# Fitting a nanobody to a Stage 0 sporulation protein A homolog

This site posed a mixed chemical problem: covering hydrophobic side chains scattered among charges on a helical face, while also engaging a neighboring strand. The target was a Stage 0 sporulation protein A homolog from Eubacteriales, possibly a single domain of it. Structures and outcomes alike were computed, not measured.

Target sequence: MKIAICDDDKNELFRILSVLADYQTQRNIEFSYKPFDNSTELASNLLQEHYDIYLLDVVMPGLNGIELAKEIRSSDKAADIIFLTSSPEFAVESYTVKASNYLVKPV

Starting nanobody: QVQLVESGGGLVQAGGSLRLSCAASGRTSSIYIMGWFRQAPGKERESVAAINRDDGSTHYADSVKGRFTISRDNSKNTVYLQMNSLKPEDTAVYYCAALVRDPNGFITGPAYWGQGTQVTVSS

Numbering is sequential along each chain. Initially, the binder's CDR1 and CDR2 lay against target Phe14, its Asp55 and Arg45 paired with target Lys10 and Asp22, and CDR3 ran along the strand around target Tyr33. All edits were to the binder, and each mutant was compared with the parent, the best design so far.

## Histidine 59 to leucine, phenylalanine 106 to lysine

Predicted binding was reduced, and the mutant had no reliable pose. Binder His59 had hydrogen-bonded to the backbone of target Asn11, while Phe106 had nestled among target Lys2, Tyr33, Lys34 and Tyr51. Leucine cannot make that bond, and lysine would meet like charges, so either edit could have been responsible.

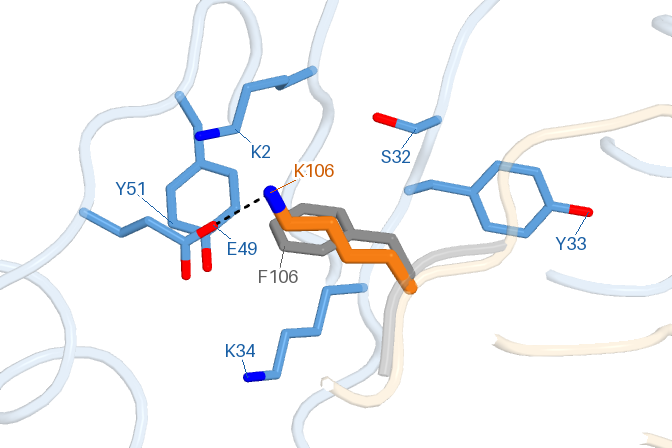
Phenylalanine 106 to lysine near target Lys2, Tyr33, Lys34 and Tyr51, with the old side chain gray, the new orange and target residues blue. Throughout, dashed lines are the polar contacts of just the one model drawn; the discussion ignores those that don't recur across predictions.

## Tyrosine 32 to phenylalanine, aspartate 55 to serine, phenylalanine 106 to leucine

This mutant underperformed in silico and could not be placed with confidence. It gave up a hydroxyl near target Pro35, the salt bridge to target Lys10 and the ring against the strand; their separate costs were unresolved.

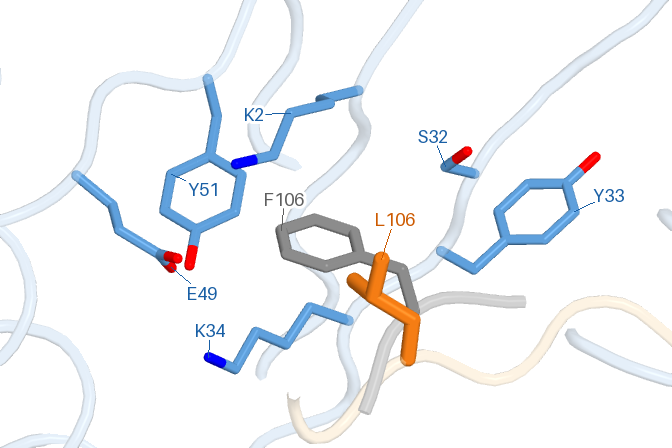
Phenylalanine 106 to leucine beside target Tyr33, Lys34 and Tyr51.

## Tyrosine 32 to leucine, leucine 99 to valine

The result was a predicted loss, with an uncertain pose. Binder Tyr32 had rested on target Pro35, and Leu99 had grazed target Leu17 and Ala21. Both replacements were smaller and may have left gaps.

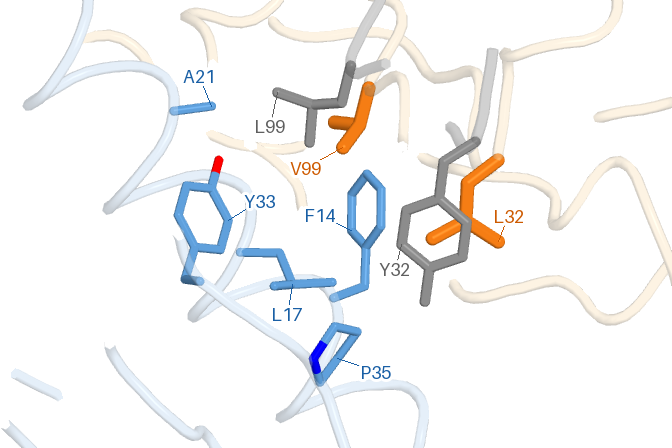
Tyrosine 32 to leucine and leucine 99 to valine near target Leu17, Ala21 and Pro35.

## Aspartate 55 to tryptophan, serine 57 to tryptophan, glycine 109 to asparagine

Predicted binding was essentially unchanged, so the parent stayed. Binder Trp55 lost the salt bridge to target Lys10 and found no lasting partner, while Trp57 covered Lys10 and Phe14, perhaps compensating. Binder Asn109 only brushed target Gln24.

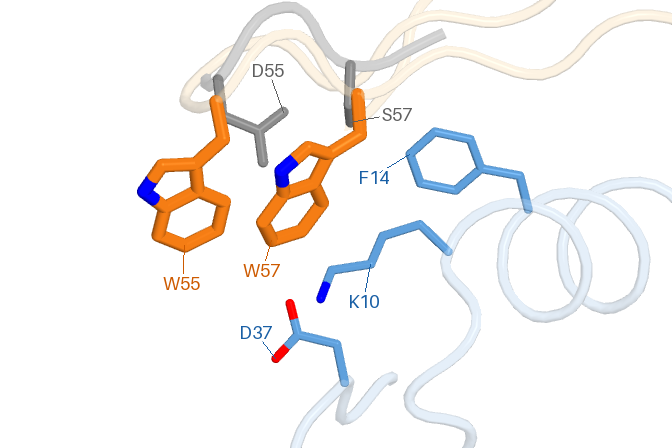
Aspartate 55 and serine 57, each to tryptophan, near target Lys10 and Phe14.

## Leucine 99 to valine

The modelled interaction got weaker with this edit alone, and no dependable pose emerged. Leucine's light contact with target Leu17 and Ala21 hardly explained that; shorter, beta-branched valine may have disturbed the shape of CDR3.

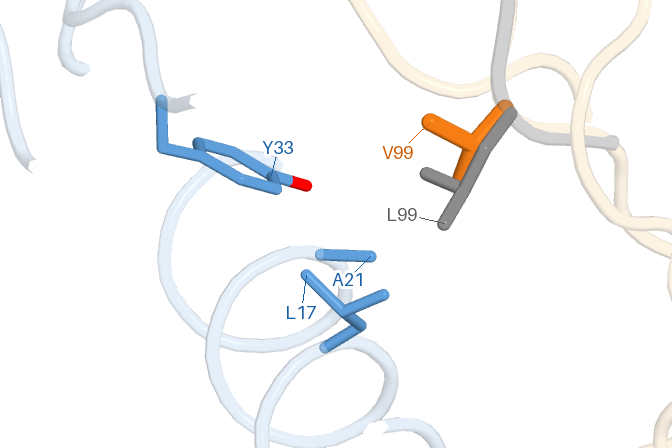
Leucine 99 to valine, overlaid on the parent's pose, near target Leu17 and Ala21.

## Tyrosine 32 to lysine

The mutant was inferior by the score and lacked a convincing pose. Aromatic rings pack well against proline, and a flexible, charged chain was probably a poor substitute over target Pro35.

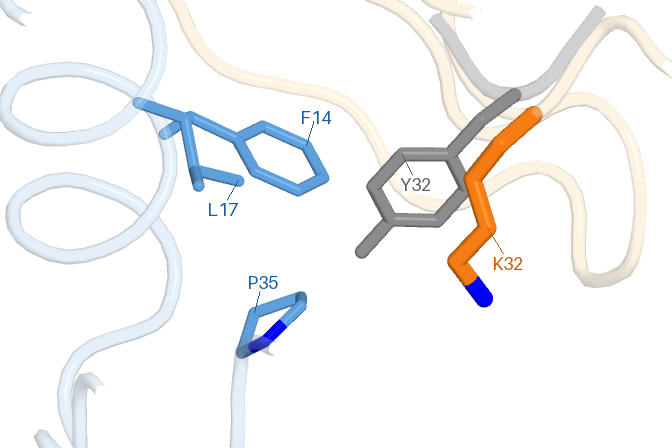
Tyrosine 32 to lysine near target Leu17 and Pro35.

## Asparagine 52 to aspartate

Predicted binding improved, and this mutant became the parent. Binder Asn52 had made no consistent contact, whereas the similarly sized aspartate formed a salt bridge with target Lys10, despite the like charge of target Asp37 nearby. Binder Phe37, His59 and Ala97 also gained helix contacts, so the benefit may have extended beyond the charge pair.

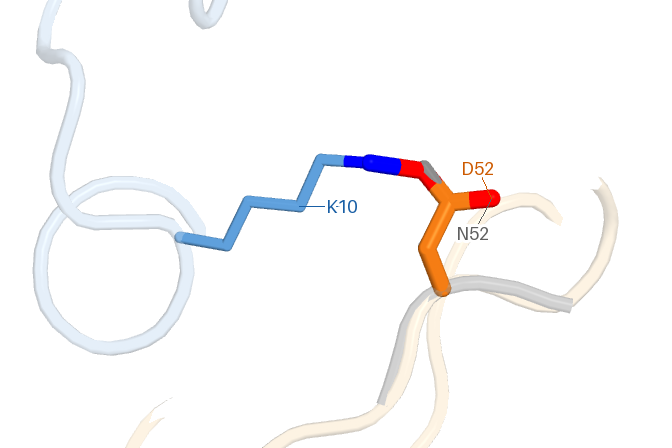
Asparagine 52 to aspartate beside target Lys10, with the old binder overlaid on the new pose.

## Alanine 50 to aspartate

The mutant was level with the parent in silico and was not kept. Binder Asp50 stayed against target Phe14 and hydrogen-bonded to Asn11, but binder Asp52 left both target Lys10 and the repulsive Asp37. These changes may have cancelled out.

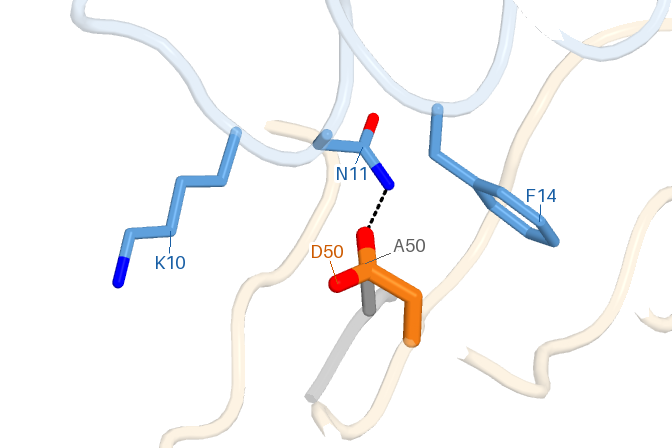
Alanine 50 to aspartate near target Lys10, Asn11 and Phe14.

## Proline 110 to threonine

A predicted loss followed, leaving the pose in doubt. Binder Pro110 had only skimmed target Ala21 and Thr25, so contacts explained little. A polar, beta-branched residue may have suited this part of CDR3 poorly.

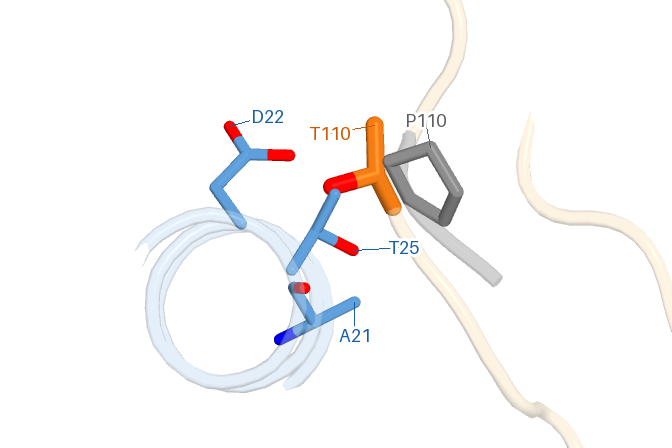
Proline 110 to threonine, overlaid on the parent's pose, near target Ala21 and Thr25.

## Glycine 35 to leucine, phenylalanine 106 to tryptophan, proline 110 to leucine

The modelled interaction got much stronger, and all three edits were carried forward. Binder Leu35 reached target Ser18, and Leu110 met Gln24, where the old residues had made only glancing helix contacts. Binder Trp106 kept phenylalanine's neighbors and added a hydrogen bond to target Glu49.

The pose also shifted: binder Tyr32 and Ile33 gained target Leu17, while binder Phe37 moved from Phe14 and Arg15 to Ser18. Fuller packing was a plausible cause, but no single edit could be credited.

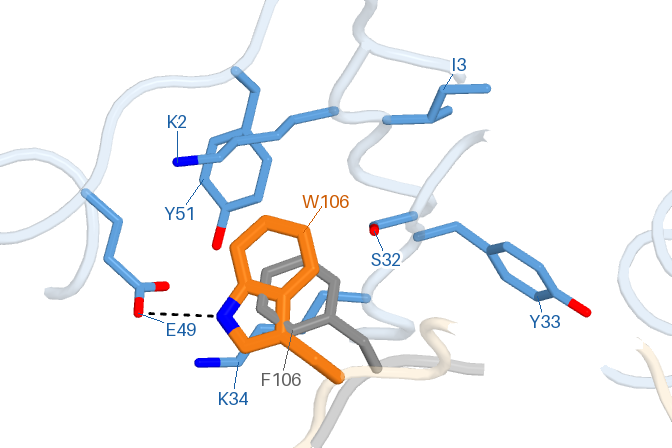
Phenylalanine 106 to tryptophan among target Lys2, Tyr33, Lys34, Glu49 and Tyr51.

## Tryptophan 106 to phenylalanine

Reverting left predicted binding about the same, and tryptophan was retained. The smaller ring lost the bond to target Glu49 and contact with Ser32 and Tyr33, yet still lay against Lys2, Lys34, Glu49 and Tyr51. This suggested that the preceding gain rested mainly on one or both leucines.

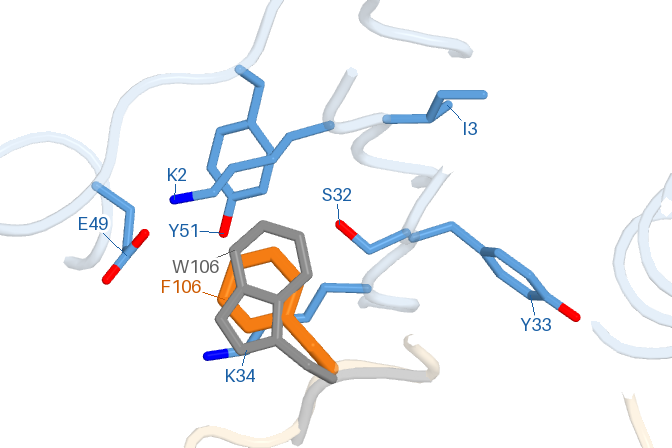
Tryptophan 106 to phenylalanine among target Lys2, Lys34, Glu49 and Tyr51.

## Isoleucine 33 to phenylalanine

Predicted binding was sharply reduced. The ring kept isoleucine's contacts with target Phe14 and Leu17 and reached Lys10. However, binder Asp52 and Ser57 left Phe14, and His59 lost its bond to the target Asn11 backbone. Despite new contacts elsewhere, the extra bulk seemed to have pushed CDR2 out of place.

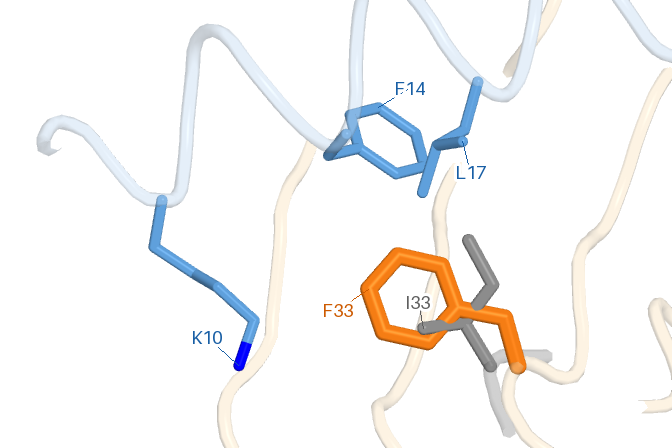
Isoleucine 33 to phenylalanine against target Lys10, Phe14 and Leu17.

## Histidine 59 to phenylalanine, glycine 109 to glutamine

This mutant outperformed the parent in silico and replaced it. Binder Phe59 gave up histidine's hydrogen bonds to target Asn11 but still covered Asn11, Phe14 and Arg15, while Gln109 remained at the fringe of target Gln24. Binder Ser47 gained a hydrogen bond to target Ser18, and Trp113 met Asp22. Nonpolar packing at position 59 may have helped, though neither edit was tested alone.

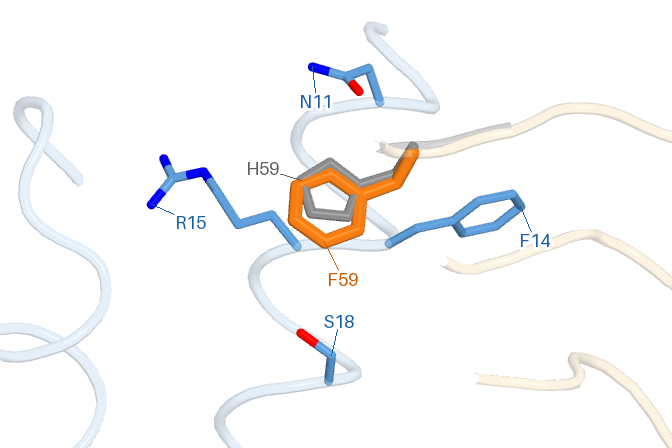
Histidine 59 to phenylalanine beside target Asn11, Phe14 and Arg15.

## Serine 57 to leucine, threonine 108 to serine, alanine 111 to phenylalanine

The outcome was a large predicted loss. Binder Leu57 withdrew from target Phe14, Ser108 stayed peripheral, and Phe111 pressed on target Ala21. Binder Ile33 and Leu35 lost contacts with the helix, and Arg45 lost its salt bridge to target Asp22. The new ring may have wedged the surfaces apart, but it was not tested separately.

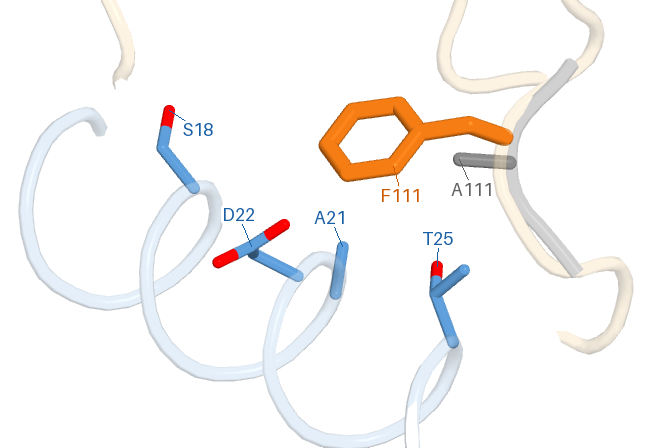
Alanine 111 to phenylalanine near target Ala21, Asp22 and Thr25.

## Leucine 35 to glutamate, isoleucine 107 to glycine, threonine 108 to methionine

The modelled interaction got far weaker, with no trustworthy pose. Glutamate put a charge where leucine had packed against target Ser18. Glycine removed the side chain covering target Tyr33 and Pro35, and may have loosened the backbone pairing with Tyr33. Binder Thr108 had made little contact, but none of the edits was isolated.

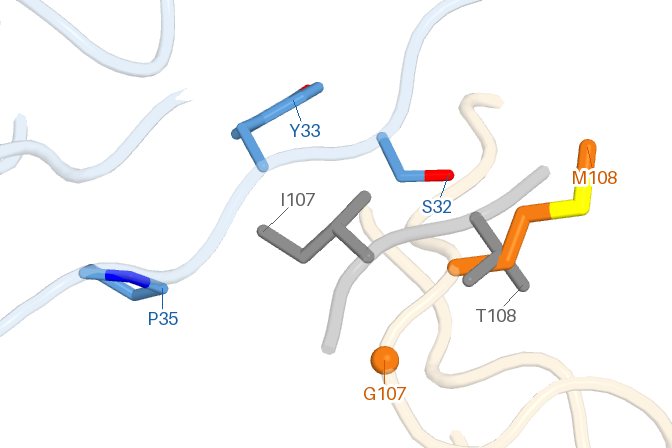
Isoleucine 107 to glycine and threonine 108 to methionine, overlaid on the parent's pose, near target Ser32, Tyr33 and Pro35.

## Serine 57 to threonine, phenylalanine 59 to methionine

Predicted binding held steady, and the parent was kept. Both replacements preserved their contacts around target Phe14, suggesting that position 59 did not require a ring. Binder Tyr60 and Asp62 gained polar bonds to target Arg15, while Ser47 lost its bond to target Ser18.

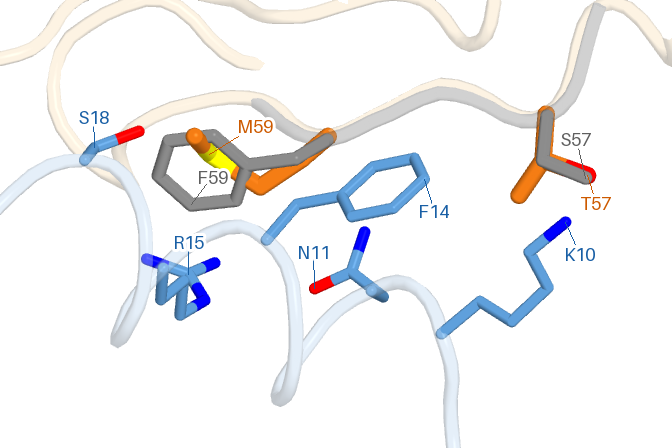
Serine 57 to threonine and phenylalanine 59 to methionine near target Lys10, Phe14 and Arg15.

## The final design and what the target wanted

The best design carried Leu35, Asp52, Phe59, Trp106, Gln109 and Leu110. It had a confidently modelled interface and was far superior to the start by the score.

Final nanobody: QVQLVESGGGLVQAGGSLRLSCAASGRTSSIYIMLWFRQAPGKERESVAAIDRDDGSTFYADSVKGRFTISRDNSKNTVYLQMNSLKPEDTAVYYCAALVRDPNGWITQLAYWGQGTQVTVSS

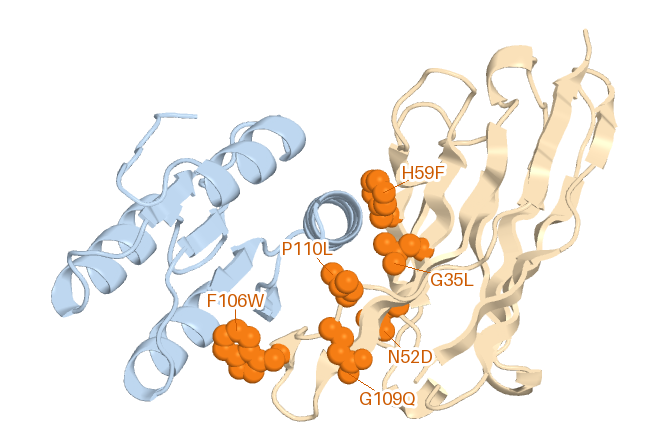
The final complex, with the target pale blue, the binder pale orange and side chains that differ from the start as orange spheres.

Along the strand, the predictions favored phenylalanine or tryptophan at binder position 106, with Ile107 pairing to the target Tyr33 backbone and Tyr32 covering target Pro35. On the helical face, they favored close packing: binder Ile33 on target Phe14 and Leu17, phenylalanine or methionine at 59, Leu99 by target Ala21, and the jointly introduced Leu35 and Leu110 against target Ser18 and Gln24.

Binder Arg45 and Asp55 supplied salt bridges to target Asp22 and Lys10. Aspartate was also preferred over asparagine at 52, although it ended up against target Phe14 without its salt bridge.

The predictions argued against lysine at binder position 32, phenylalanine at 33, valine at 99 and threonine at 110, each tested alone. Combined edits cast less certain doubt on nonaromatic residues at 106, charge at 35, glycine at 107 and bulk at 111.